# Fitting nanobody loops to a helical site on an HPt domain

The chemical problem at this site is that greasy and polar side chains sit close together. A binder has to cover phenylalanines and methionines on a mostly helical surface without burying nearby charges that it cannot pair. The target is an HPt domain-containing protein from Bacillota, possibly just one domain of it, and the binder is a 124-residue nanobody.

Target sequence: MQTFKEIFEAYGADYETTMERFMGSEETYREFLDMLFDDDNLANLGEAIESGNLDMAFEAAHTLKGVAGNMGLKRLYEAVCDMVDPLRRREQRNDYDVLYESVKTEFHEVDKLRQSLKKGERI

Starting nanobody: QVQLVESGGGLVQAGGSLRLSCAASRRLSSLMAMAWFRQAPGKEREFVAKIIIFPDYTTYGDSVKGRFTISRDKGKNTVYLQMDSLKPEDTAVYYCAASEIINLGTGEDVMTYWGQGTQVTVSS

Structure prediction before any mutation:
């Protein structure tokens, strides 16, 4: 049996700083995580990259960065930053699809974290 | 920098309704929270309502819960405060505030940007 803190920190996240933003409410944090997976923002980023719409790609990536950073999702945050930096400048690149795959990989890791935190609720 | 502009204030009879709006000037691409505070004459500024922009999570002060609703248009940087069943005690200057940080606390010190305020007067 693992606590929320143990699960969260095993992912590599900063429990103290993150929970301070949520007034110590692990329940509210889990609600925000669930809503992250109900949102289409990741899919919108992928569509924008595929269509070459760098304005839409920047907006979607920038939103993901803000959410990931505020929720202490360090690995996802870093993967999204790799896209946000060139997208902010609207750089023409041939590797945005590779960067997007890294973001998707880390998004899947956050889903595993989310599921683990739900199992902790039953303890 | 971000400038916030409130509108919709005015005079209303007790039991009436008003809708306040808060529009951001520009460069709000990283805002995570927007809130309303109010200050009545001779009183400290108090929390009214907050919305976390993603995922539209809302909280309310006890004195307005059930009567006021904070909302926003998705894809816009405009926040609304629908105020129903107004009482003379709701008379105050209402301020819009915003932050780049998710914080569920109700203190004004967690907010970064502030509007100039709009007067709401509820007559009996």

Numbering runs sequentially along each chain, with no antibody scheme. Every structure and every verdict on binding here is computed, not measured.

At the start, the binder's CDR1 rests M32 on target G66. Its CDR2 sets I52, P55 and Y57 against target F32, with F54 on target L36, D39 and V67. Its CDR3 brings I102 and L104 to target F22. Each variant is built on the running best and compared with it.

## CDR1 and CDR2 against the helices

When binder S29→Q is modeled, the complex is essentially unaffected. The serine only grazes target E59 and H62, while the longer glutamine lies against E59. That contact apparently adds little, so serine stays.

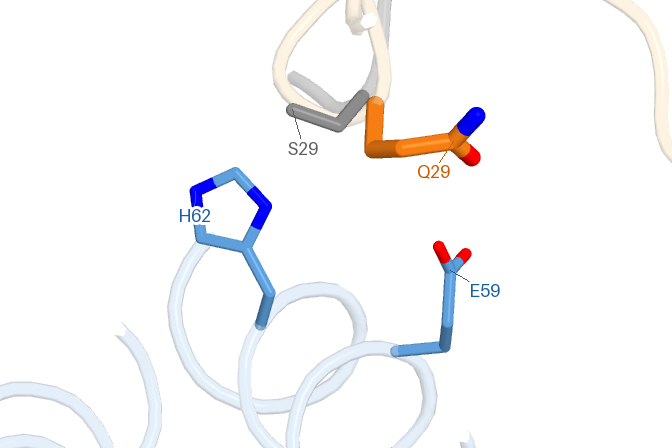
Binder S29→Q near target E59 and H62, with the old side chain in gray, the new one in orange and target residues in blue. Here and below, any dashes link polar atoms that lie close in one sampled model; the discussion ignores those that don't recur across predictions.

In silico, P55→L in CDR2 should not alter affinity appreciably. Leucine covers target F32 and M35 just as proline does, and binder F54 picks up target N41 and T63. Extra hydrocarbon at position 55 seems to buy nothing, and the edit is dropped.

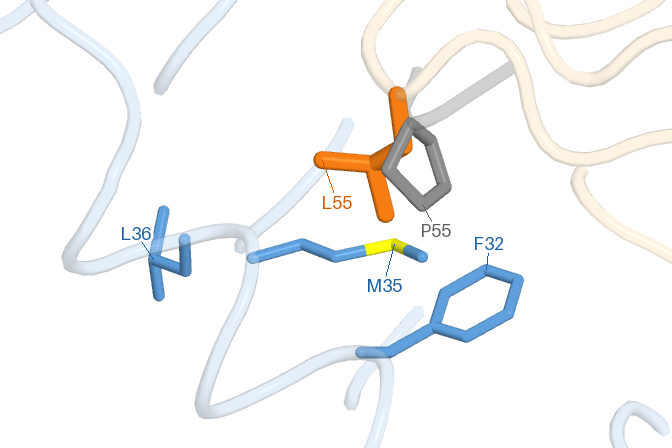
Binder P55→L with target F32, M35 and L36.

## CDR3 and the CDR1 edge

Think of L104→F in CDR3 as a predicted downgrade to binding. The leucine rests on target F22 and T28, and its backbone hydrogen-bonds to that of target R21. Phenylalanine keeps all this and also reaches target M23 and F32, so the contacts alone don't explain the loss. A rigid ring may simply fit less comfortably, and leucine stays.

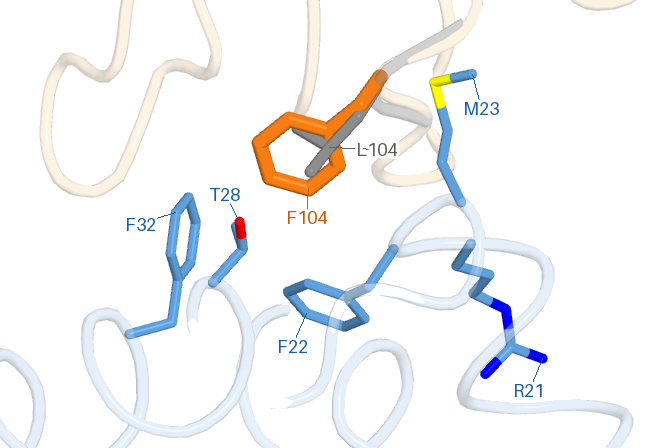
Binder L104→F among target R21, F22, M23, T28 and F32.

Following N103→Y in CDR3, the target is predicted to be bound far better than by the running best. Asparagine hardly reaches target R21 and M23, whereas tyrosine lies against both, and binder S29 also settles onto target E59. An aromatic face pairs well with an arginine's flat guanidinium and a methionine's polarizable sulfur, which plausibly explains the gain. Y103 is carried forward.

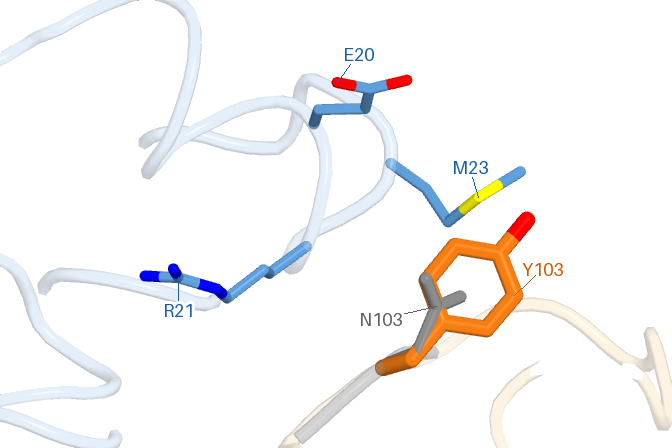
Binder N103→Y beside target E20, R21 and M23.

When I101→E in CDR3 is modeled, the complex is about as stable as before. Either side chain only brushes target N70, so the new charge probably stays in water. The running best keeps isoleucine.

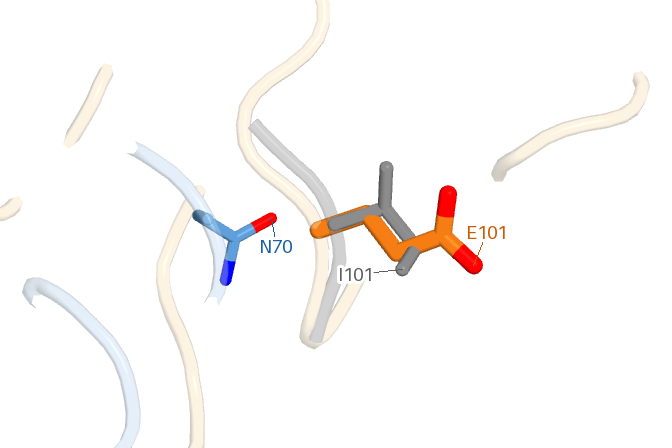
Binder I101→E near target N70.

In silico, S30→A in CDR1 should leave affinity about where it is. Alanine sits against target H62, which serine only skims, but such a small contact seems to count for little. The edit is not kept.

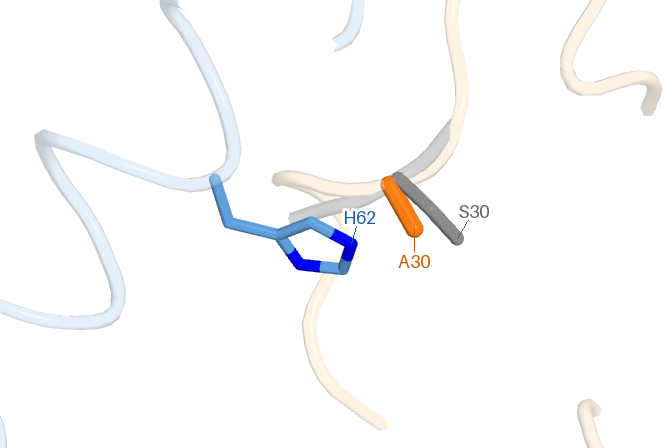
Binder S30→A next to target H62.

## Around target F22 and F32

Think of binder L104→Y as a large predicted downgrade. Leucine's contacts with target R21, F22 and T28 give way to a model with no reliable placement of the binder, so there are no new contacts to read. Tyrosine presumably shares phenylalanine's shape problem and adds a hydroxyl that needs a partner. Leucine stays.

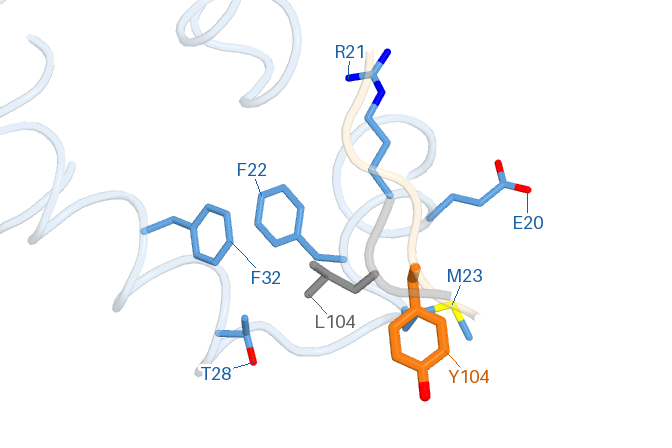
Binder L104→Y, laid onto the earlier design's pose, with target R21, F22, M23, T28 and F32.

Following I52→R in CDR2 together with L104→A in CDR3, the target is expected to be bound far worse than by the running best. Binder I52 ordinarily touches target F32, and L104 covers target F22 and T28, but this variant has no dependable docking. A charge against the phenylalanine and a gap where leucine sat could each be responsible. Both edits are discarded.

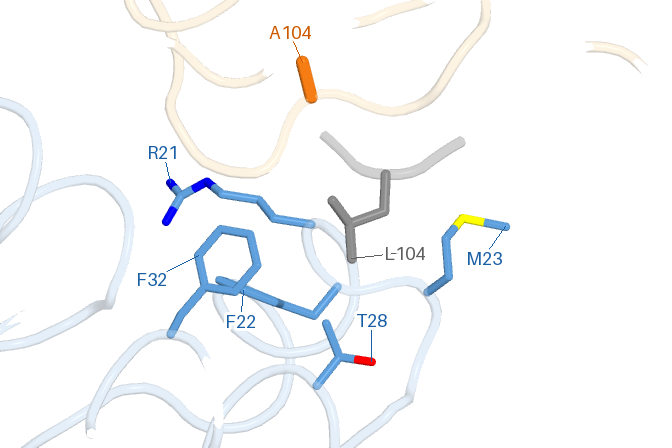
Binder L104→A from the paired edit, laid onto the earlier design's pose, with target R21, F22, T28 and F32.

When binder I102→E is modeled, the complex is strongly destabilized. Isoleucine contacts target F22, F32 and N70, with a backbone hydrogen bond to N70, while glutamate yields no trustworthy arrangement. Stripping water from a carboxylate to set it against phenyl rings is the likely cost. Isoleucine stays.

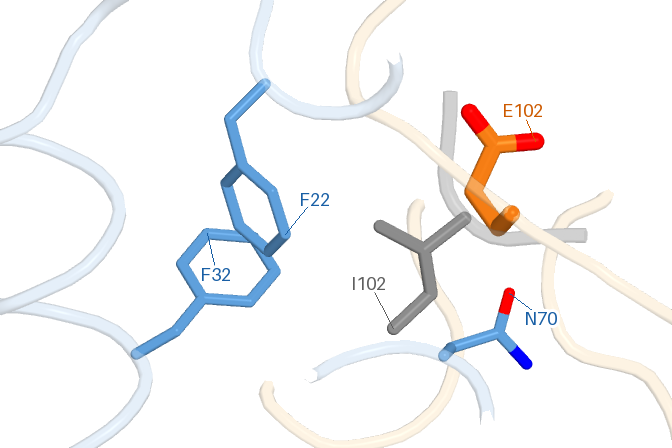
Binder I102→E, laid onto the earlier design's pose, with target F22, F32 and N70.

In silico, binder P55→V combined with Y103→E should lower affinity. Valine keeps proline's contacts with target F32 and M35. Glutamate still meets target R21 but lets go of M23, which tyrosine covers. That loss is a reasonable suspect, although the edits are not tested separately, and neither is kept.

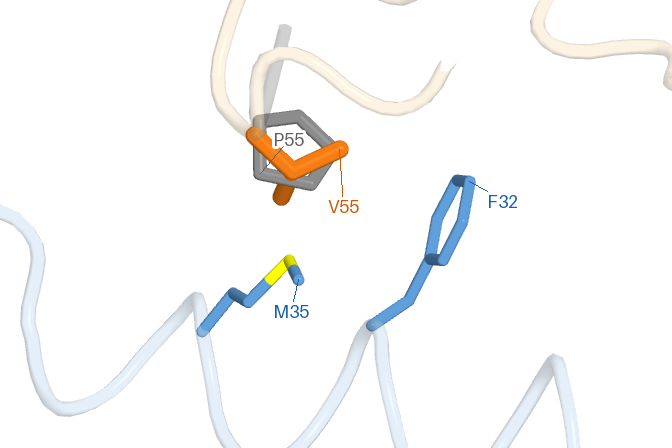
Binder P55→V from the paired edit, with target F32 and M35.

Think of binder L104→K as a severe downgrade to predicted binding. Where leucine sits on target F22 and T28, lysine leaves the binder without a convincing position. Its charge is probably unwelcome on this largely nonpolar patch close to target R21. Leucine stays, apparently suiting the spot in both shape and chemistry.

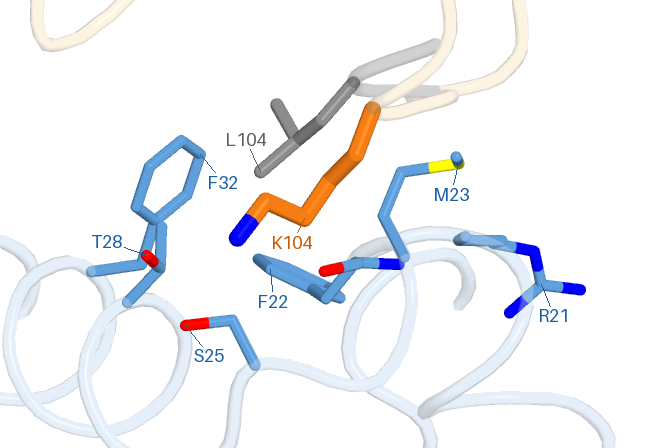
Binder L104→K, laid onto the earlier design's pose, with target R21, F22, M23, T28 and F32.

Following Y57→P in CDR2, the target should be bound far worse than by the running best, according to the model. Tyrosine spans target T28 and F32, while proline reaches only F32. Binder R27 gains target E59 and binder I101 gains target R21, without making up the difference. The lost coverage probably matters, and proline may also distort the backbone. Tyrosine stays.

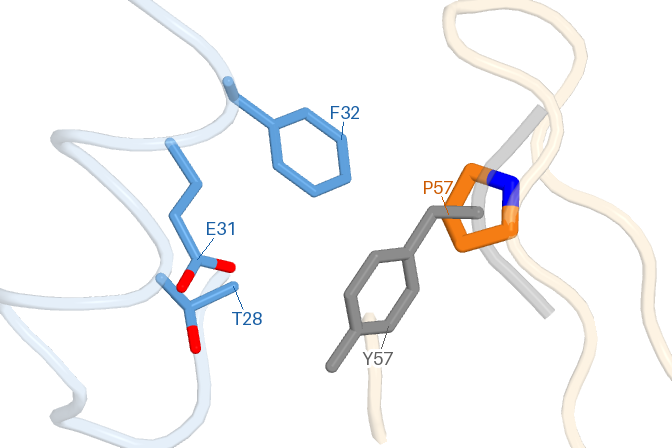
Binder Y57→P with target T28, E31 and F32.

When binder Y103→G is modeled, the complex is greatly destabilized. Glycine gives up target M23 and scarcely meets R21, even though binder I101 moves against that arginine. This supports the inference that the tyrosine side chain earns its place by covering both residues, and it is retained.

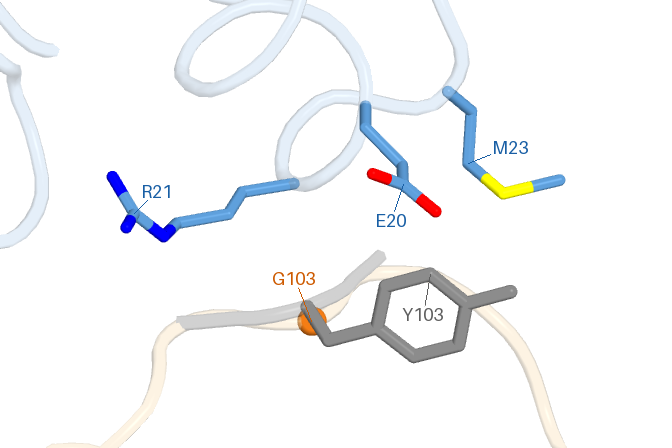
Binder Y103→G beside target E20, R21 and M23.

## CDR2 beside target M35

In silico, binder P55→T should raise affinity. Threonine touches the same target residues as proline, F32 and M35, so the contacts offer no explanation. Since leucine makes no difference here, escaping proline's ring is probably not enough, and a small polar side chain may suit the position better. T55 joins the running best.

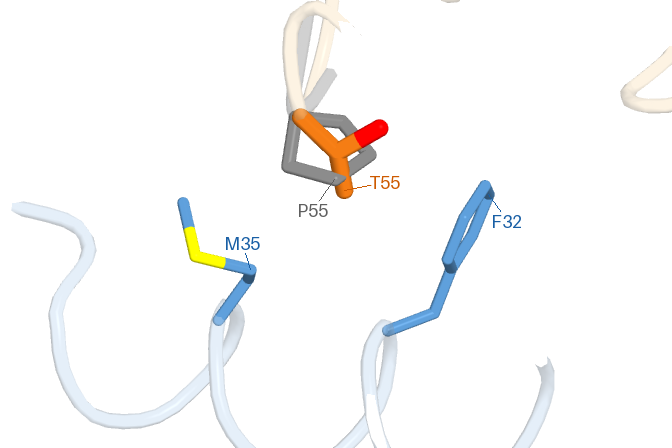
Binder P55→T with target F32 and M35.

Think of binder T55→N plus I101→E as a predicted upgrade. Asparagine stays on target F32 and M35, and glutamate remains at the fringe of target N70. Nearby, binder F54 trades target M35 for F32, and binder L104 also gains F32, so better enclosure of that ring may be the benefit. I101→E alone is neutral in an earlier background, which hints at asparagine, but T55→N is never tested by itself. Both edits are carried forward.

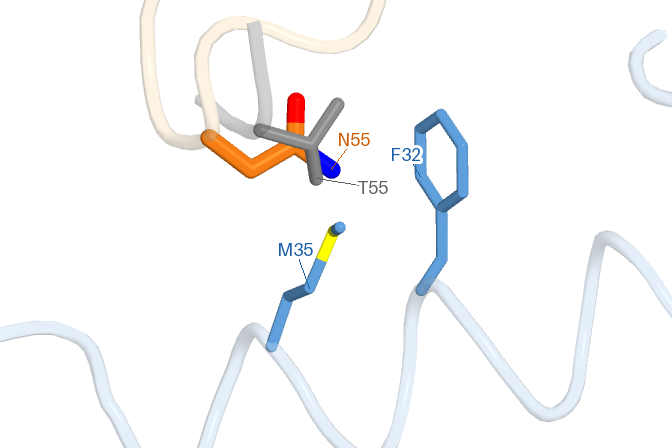
Binder T55→N from the paired edit, with target F32 and M35.

## Between target F32, V67 and N70

Following binder Y57→H together with I102→Q, the target is predicted to be bound far worse than by the running best. Histidine keeps target F32 but loses T28. Glutamine loses target F22, F32 and the backbone hydrogen bond to N70, which it now only grazes. The whole binder shifts: its Y103 moves onto target F32, V67 and N70, and its S29 leaves target E59 and H62, breaking a hydrogen bond to the histidine. Either edit could drive this, and neither is kept.

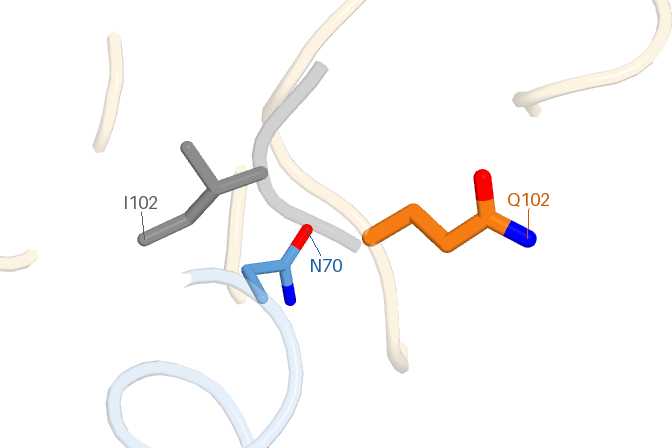
Binder I102→Q from the paired edit, near target N70, with the old binder laid onto the new pose.

When binder I102→F is modeled, the complex is destabilized. The ring keeps isoleucine's contacts, including the backbone hydrogen bond, and adds target V67 and M71, but binder N55 loses target F32. The extra bulk may push neighboring contacts apart. Isoleucine stays, since this position seems to need a nonpolar side chain of limited size.

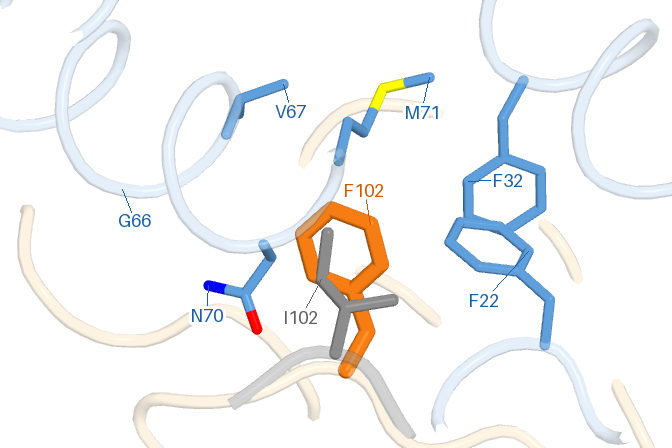
Binder I102→F among target F22, F32, V67, N70 and M71.

In silico, F54→L in CDR2 should lower affinity. Phenylalanine lies on target F32, L36 and V67, whereas leucine keeps F32 and V67 but swaps L36 for M35. The broad ring probably fills this hydrophobic patch more completely, and it is retained.

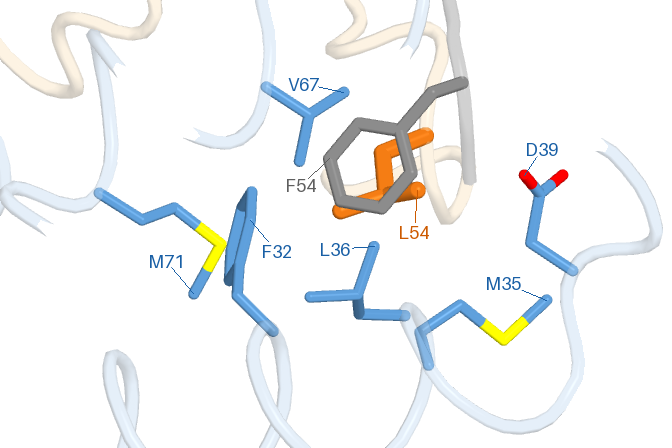
Binder F54→L among target F32, M35, L36 and V67.

## The whole interface

The best design overall differs from the start by P55→N, I101→E and N103→Y. It is predicted to bind far better than the starting nanobody, and its interface is modeled with confidence.

Final nanobody: QVQLVESGGGLVQAGGSLRLSCAASRRLSSLMAMAWFRQAPGKEREFVAKIIIFNDYTTYGDSVKGRFTISRDKGKNTVYLQMDSLKPEDTAVYYCAASEEIYLGTGEDVMTYWGQGTQVTVSS

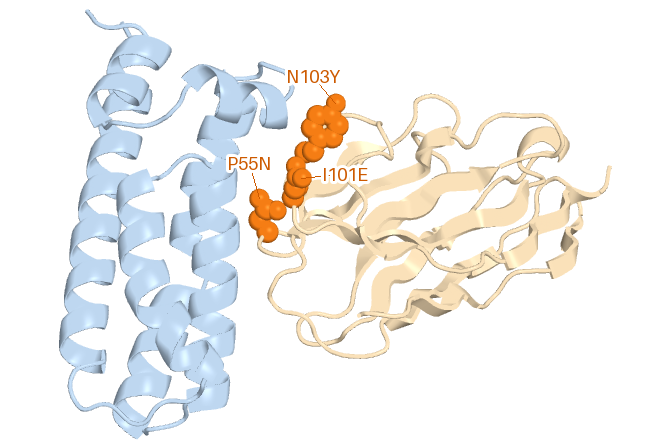
The final complex, with the target in pale blue, the binder in pale orange and the side chains that differ from the start as orange spheres.

The predictions favor a close nonpolar fit around target F22 and F32. Medium aliphatic side chains suit binder positions 102 and 104, where the backbone also hydrogen-bonds to target N70 and R21, respectively. Aromatic rings are preferred at binder 54, over target F32, L36 and V67, and at 57, over target T28 and F32. Binder I52 also touches target F32, though its role is never tested alone.

The clearest predicted gain comes from tyrosine at binder 103, covering target R21 and M23. Binder 55 does best with a small polar residue, and 101 tolerates a negative charge. In CDR1, R27 forms a salt bridge with target E59, S29 hydrogen-bonds to target H62, and M32 rests on target G66 and V67, though the edits tried in that loop make little difference.

The models argue against charges or aromatic rings at binder 102 and 104, and against giving up the rings at 54, 57 and 103. Touching more of the target is not enough: phenylalanine at either 102 or 104 does so and is still predicted to bind worse.